# Reading the interface of a nanobody designed against Immunity protein 22

The starting design is a nanobody (VHH) that sits on Immunity protein 22 from Bacillota, holding it mainly through CDR2 and CDR3.

Target sequence: MKTYYVWIGTFEECDFEEYWDNETYENETELWKKGQRAKPGEDLKCGFCKEMGLEEFDKKDFWFSVRTSLCNTRELAKDYIADLDEFERKCKEKGILEGNVIWGVSVDDFPDLEPEACGSMAYVGEVEC

Starting nanobody: QLQLVESGGGLVQAGGSMRLSCAASGTVSEYAVGWHRQAPGKQRELVARIVLGYTKYDDSVKGRFTISRDNTKNTVYLQMNSLKVEDTAVYYCAAMPLTYRPGTGGPGRYWGQGTQVTVSS

The two are predicted to dock like this:
């Protein structure tokens, strides 16, 4: 069982992929390190990496679910989170009632992350999954 | 594993029209589906994407290309009008799942084999 920083958000356009997918920036960074390309600018980072001050993260470090419509927090979390009652209480305490995206990032792999710095999604807390 | 089969590419004169099709082996509404293109010597670029009923287009194709989805046929289309020589490229259909967990193969895109579109002057 692992602990994750968990956020809930609402994305009305095709924006969530651009929020998490850092592949373009990471590929250009590797080419720069090999002397084949110029150093990529910050504007090439995905939204999450921009907000968190990250250069990269691995596919093993996160999970997500995107739904076709707004869902309550329990429905968003049900396949990911061990204690749904506790999760709902955390959400209610922060006024988080619904969303169409839930996003989890590994605490163990990012112990110094500042999850409240995320402007694009509402941070729920550290949650066992 | 999702499979994507593209069709509809070929040779067309500038100013002409062409429709590309991307048939999926699974439920297409469970994916973010896009068309990408790659011209010789250039990076692959997103052309159009459809997710949850929303669409997004690269600026170079706005007003000329239309992406659409038919959930009953599990097929995504790219209608290309007013074609220009600069649209010449290999066009790829790509799908990214709406859900992801570590250990399930990763959140990478599933890609078709590509279909050549050549626009002659």
């Amino acid at each position: 069982m692992k602990t994750y920083y968990v956020w809930i958000g609402t994305f009305e356009e095709c924006d969530f992929e651009e929020y998490w997918d850092n592949e373009t920036y990471e590929n250009e960074t590797e080419l720069w390190k090999k002397g084949q390309r110029a150093k990529p600018g910050e504007d090439l980072k995905c939204g999450f990496c921009k907000e968190m001050g990250l250069e990269e993260f691995d596919k093993k470090d996160f999970w997500f679910s995107v739904r076709t419509s707004l869902c309550n927090t329990r429905e968003l979390a049900k396949d990911y989170i061990a204690d749904l009652d506790e999760f709902e209480r955390k959400c209610k305490e922060k006024g988080i009632l619904e969303g169409n995206v839930i996003w989890g990032v590994s605490v163990d792999d990012f112990p110094d992350l500042e999850p409240e710095a995320c402007g694009s999604m509402a941070y729920v807390g550290e949650v066992e999954c | 594993q999702l499979q994507l089969v593209e069709s509809g590419g070929g040779l067309v004169q500038a100013g002409g029209s062409m429709r590309l099709s991307c048939a999926a082996s699974g439920t297409v509404s469970e994916y973010a589906v896009g068309w990408h293109r790659q011209a010789p010597g250039k990076q692959r670029e997103l052309v159009a994407r459809i997710v949850l009923g929303y669409t997004k287009y690269d600026d170079s194709v706005k007003g000329r290309f239309t992406i659409s989805r038919d959930n009953t046929k599990n097929t995504v289309y790219l209608q290309m009008n007013s074609l220009k020589v600069e649209d010449t490229a290999v066009y790829y259909c790509a799908a990214m799942p709406l859900t992801y967990r570590p250990g399930t193969g990763g959140p990478g895109r599933y890609w078709g084999q590509g279909t050549q579109v050549t626009v002659s002057s």

Numbering runs sequentially along each chain and follows no antibody scheme. However plausible they look, all structures and binding effects here are computed, not measured.

CDR3 lies along a target strand, with binder L98 and Y100 making backbone hydrogen bonds to target V66 and F64. Binder R49 and R109 form salt bridges with an acidic patch around target E17, while binder L52 rests against target R67 and T68. Each trial is compared with the best variant so far, the working design.

## Trial 1: L98R/T99S/P102A

Following L98R/T99S/P102A, the nanobody is predicted to bind about as strongly as before. R98 keeps the backbone bond to target V66 but loses the packing, and S99 adds a hydrogen bond to target S65. A102 trades packing against target K60 and F62 for a backbone bond to F62. Gains and losses may cancel, and the mutations are not kept.

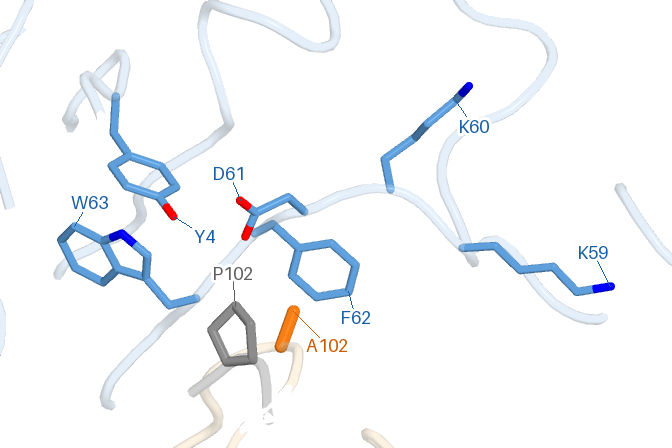
P102A near target K60, F62 and W63, with the old side chain gray, the new one orange and target residues blue. Each close-up shows one of several predicted models, with close polar atoms joined by dashes; a bond that most other predictions lack is treated as absent in the text.

## Trial 2: Y100D

With Y100D, the binder is expected to bind less tightly. The tyrosine lies against target K59, F62 and F64, and a small charged group probably cannot cover that aromatic surface. The variant cannot be placed reliably, so its contacts are unknown. Y100 stays.

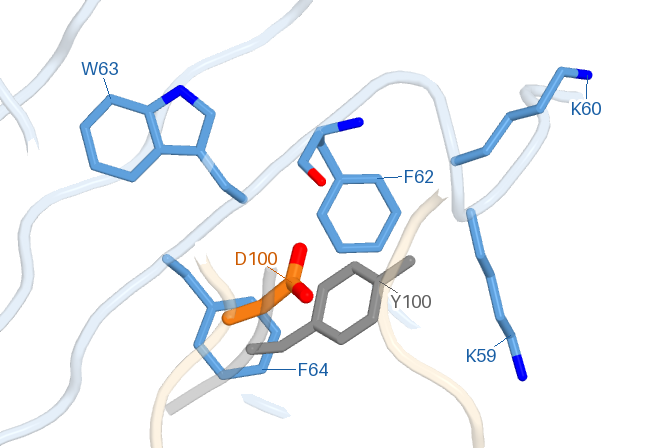
Y100D beside target K59, F62 and F64.

## Trial 3: L52F

L52F in CDR2 is predicted to favor binding. Phenylalanine meets the same target residues as leucine, R67 and T68, and its flat ring may fit better against the arginine. Elsewhere, binder K56 gains a salt bridge to target D15 and binder Q43 reaches target L44, while CDR3 loses some contacts with target K59 and K60. F52 enters the working design.

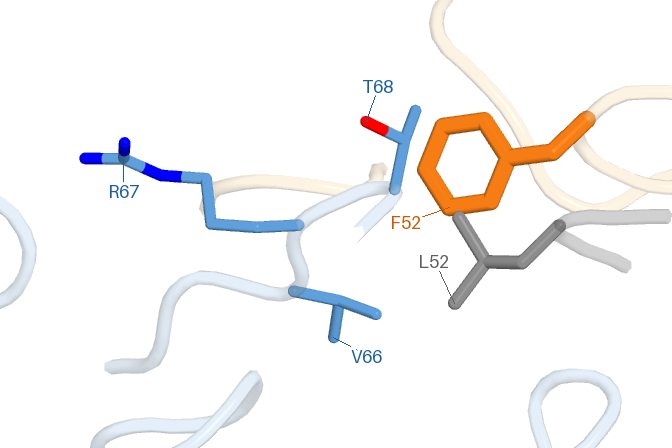
L52F with target V66, R67 and T68.

## Trial 4: T55K/L98I/G108M

The T55K/L98I/G108M variant's modelled affinity is lower than the working design's. I98 preserves leucine's contacts with target V66. Binder T55 and G108 only graze target E13 and W20, respectively, and their longer replacements find no stable partner. These contacts do not explain the drop, and all three mutations are discarded.

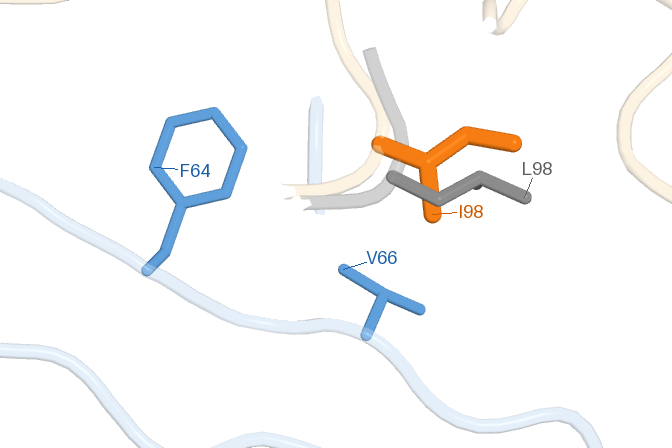
L98I next to target F64 and V66.

## Trial 5: P97L

If P97L is tested, it is expected to come out behind the working design. Either residue only brushes target F64, and CDR3 even regains contacts with target K59 and K60. The cause is unclear, though leucine may be too bulky for this part of the loop. It is not kept.

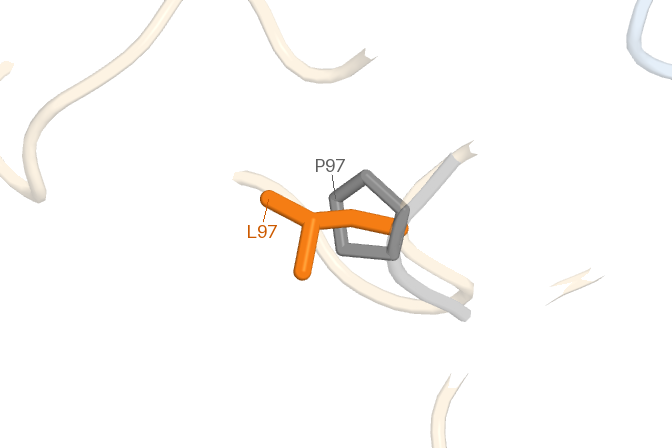
P97L, with no target residue near enough to draw.

## Trial 6: L98F/R101Q/R109Y

Following L98F/R101Q/R109Y, predicted binding is far weaker, with no dependable model of the complex. In the working design, L98 pairs with target V66, R101 touches target D79 and Y80, and R109 bridges to target E17 and D21. Removing two positive charges from beside acidic residues is a plausible cause, but no mutation is isolated. The set is dropped.

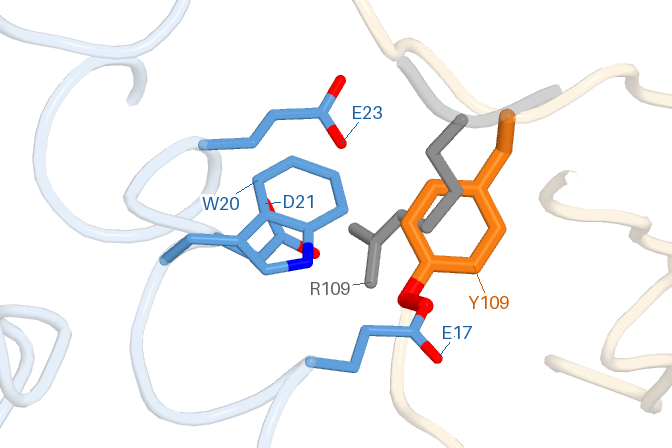
R109Y among target E17, W20, D21 and E23.

## Trial 7: M96P

With M96P, the binder is expected to hold on less tightly. Methionine packs against target E17, W20 and F64, whereas proline hardly reaches E17. The nanobody also shifts, losing CDR2 salt bridges to target D15 and E18. Proline probably lacks the reach and may distort the backbone, so M96 stays.

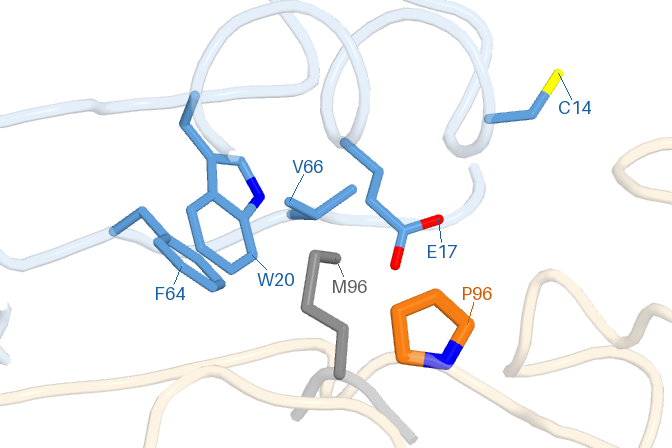
M96P with target E17, W20 and F64.

## Trial 8: R49Y

R49Y in CDR2 strongly disfavors binding in the prediction. Arginine here forms salt bridges with target D15, E17 and E18. Tyrosine instead lies against target E13 and C14 and hydrogen bonds to the E13 backbone. Those neutral contacts apparently cannot replace the charge pairing, and R49 remains.

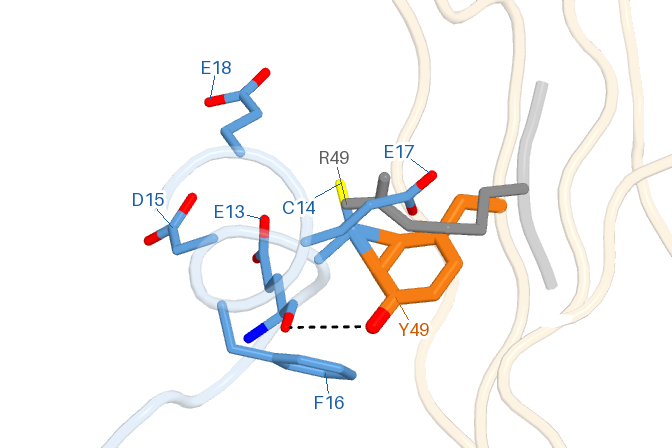
R49Y near target E13, C14, D15, E17 and E18.

## Trial 9: M96Y

The M96Y variant's computed affinity seems about the same as the working design's. Tyrosine still covers target E17 and W20, and exchanges contact with target F64 for packing and a hydrogen bond at D21. Binder R109 loses its salt bridge to target E17. It looks like an even trade, and methionine is retained.

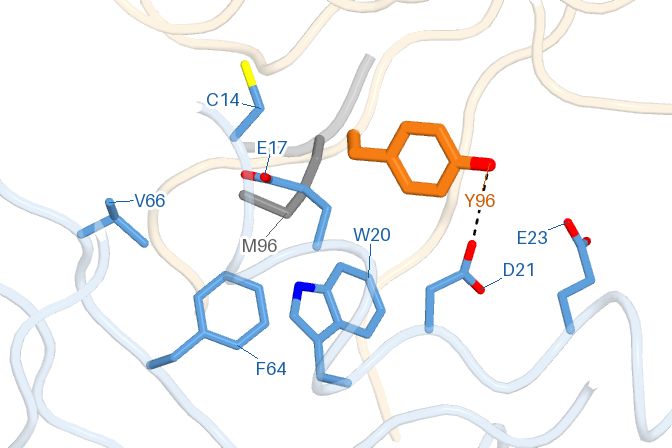
M96Y beside target E17, W20, D21 and F64.

## Trial 10: A32L

If tested, A32L is expected to finish roughly level with the working design. This CDR1 alanine only skims target E17, while leucine settles against both C14 and E17. The added contact brings no clear advantage and is not carried forward.

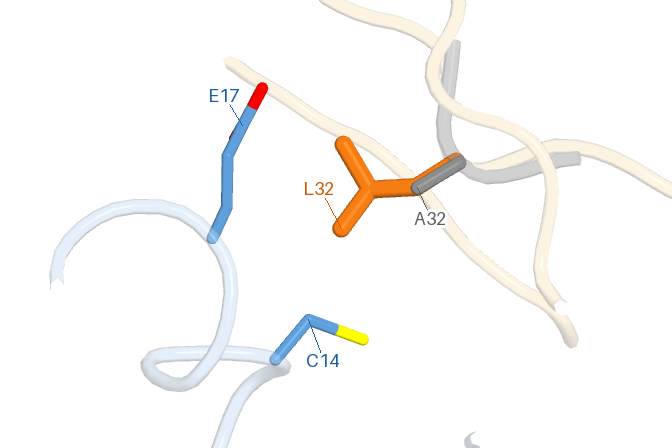
A32L with target C14 and E17.

## Trial 11: M96R/L98F/P102H

Following M96R/L98F/P102H, the nanobody is predicted to bind far more weakly. R96 gains salt bridges to target E17, D21 and E23 but leaves F64. F98 retains only the backbone bond to target V66, and H102 touches target D61 where proline covers F62 and W63. Lost hydrophobic packing may outweigh the new charge pairs, although the individual effects cannot be separated. None is kept.

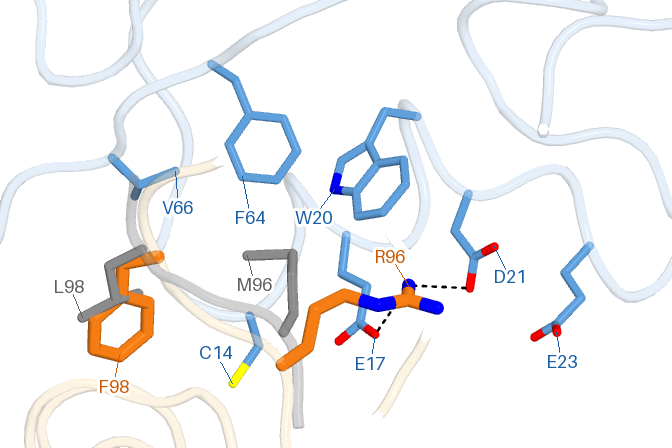
M96R and L98F amid target E17, W20, D21, E23, F64 and V66.

## Trial 12: G108P

With G108P, the binder is expected to bind far more tightly. Glycine scarcely meets target W20, whereas the proline ring sits against both W20 and F62. Proline probably supplies compact nonpolar surface while stiffening the loop. Shape seems to matter, since methionine finds no lasting contact here in trial 4. P108 joins the working design.

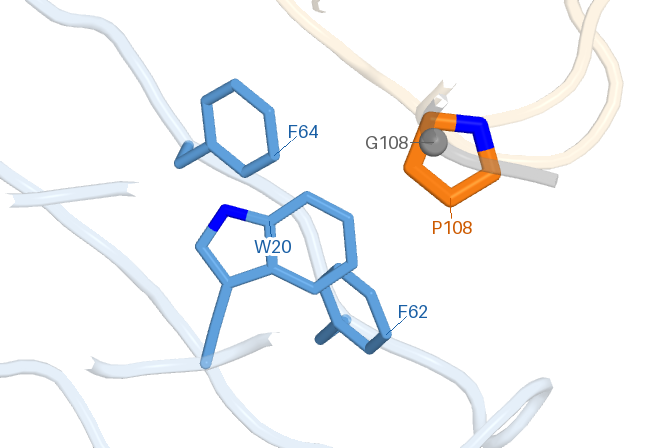
G108P near target W20, F62 and F64.

## Trial 13: P97A/T99N/P107D

P97A/T99N/P107D within CDR3 is predicted to favor binding. A97, like proline, only grazes target F64, and N99 replaces packing against target S65 with a hydrogen bond. D107 forms a salt bridge to target K59, where the working design's proline has no consistent partner. Binder Y100 and P102 also recover contacts with target K59 and K60. The polar pairings may help, but credit belongs to the set, and all three are carried forward.

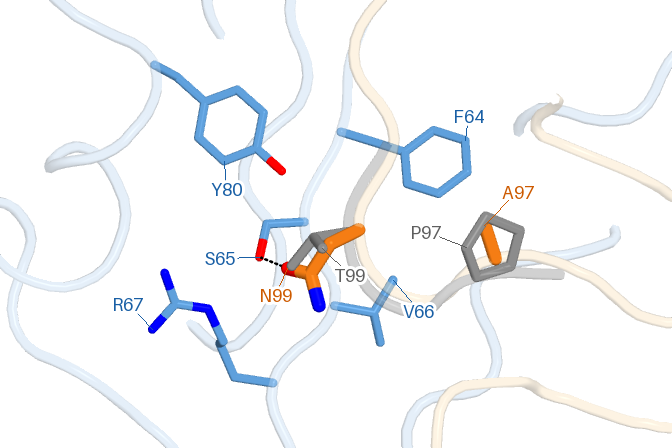
T99N and P97A with target F64, S65, V66 and Y80.

## Trial 14: R49Y

On this background, the R49Y variant's predicted affinity is lower than the working design's. It exchanges a salt bridge to target D15 for packing against C14, and framework contacts with target E28 and R37 disappear. The penalty is milder than in trial 8, perhaps because arginine now engages less of the acidic patch. R49 stays.

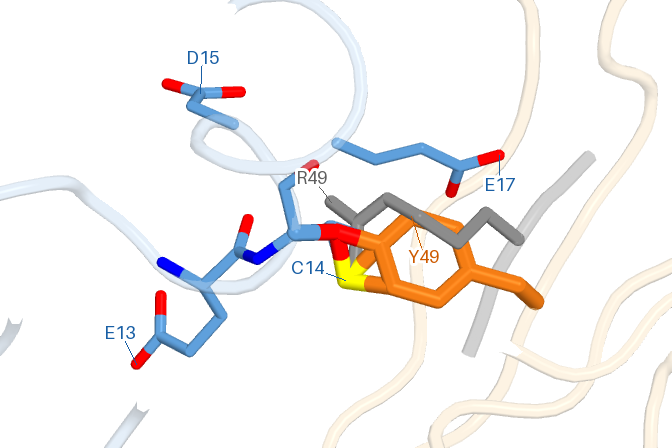
R49Y beside target E13, C14, D15 and E17.

## Trial 15: L98Y

If L98Y is tested, the prediction is that it comes out about level with the working design. Tyrosine loses leucine's packing against target V66 but keeps the backbone hydrogen bond, suggesting that the main chain matters more here. Leucine is retained.

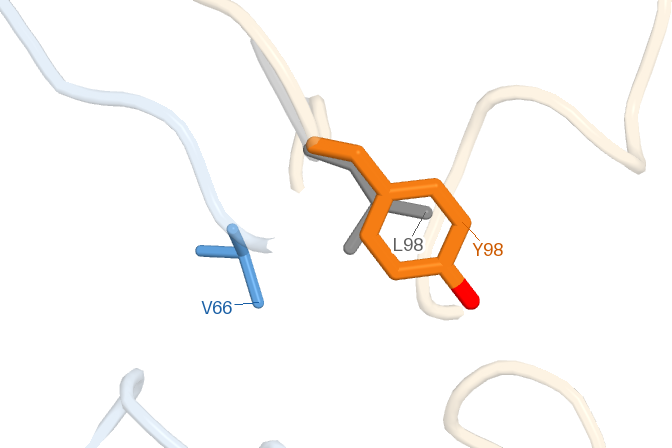
L98Y next to target V66.

## The resulting design

The best design overall is the one from trial 13, carrying L52F/P97A/T99N/P107D/G108P. It is predicted to bind far better than the start, and its interface is modelled with confidence.

Final nanobody: QLQLVESGGGLVQAGGSMRLSCAASGTVSEYAVGWHRQAPGKQRELVARIVFGYTKYDDSVKGRFTISRDNTKNTVYLQMNSLKVEDTAVYYCAAMALNYRPGTGGDPRYWGQGTQVTVSS

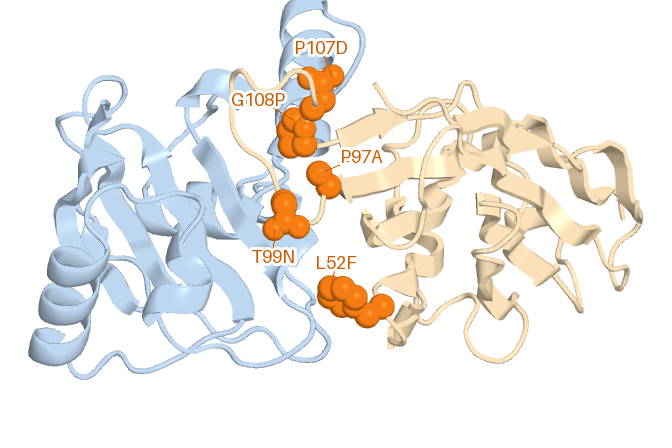
The whole final complex, with the target pale blue, the binder pale orange and side chains that differ from the start as orange spheres.

## What this target wants from a binder

The predictions favor a CDR3 that pairs its backbone with the target strand through binder positions 98 and 100, then covers the target's aromatic W20, F62 and F64. That means tyrosine at binder position 100, proline at 108 and a sizeable uncharged residue, methionine or tyrosine, at 96. In CDR2, phenylalanine at 52 is preferred over leucine against target R67 and T68.

Around this core, they favor complementary charges, with binder R49, K56 and R109 facing the target's acidic patch, though only R49 is tested alone. Binder D107 opposite target K59 and N99 opposite target S65 are supported as a set with A97.

Substitutions to avoid in the binder, on these predictions, are tyrosine at 49, proline at 96, leucine at 97 and aspartate at 100. Combinations that remove the CDR3 arginines or give up packing along the target strand also fare poorly, the latter even when they add salt bridges.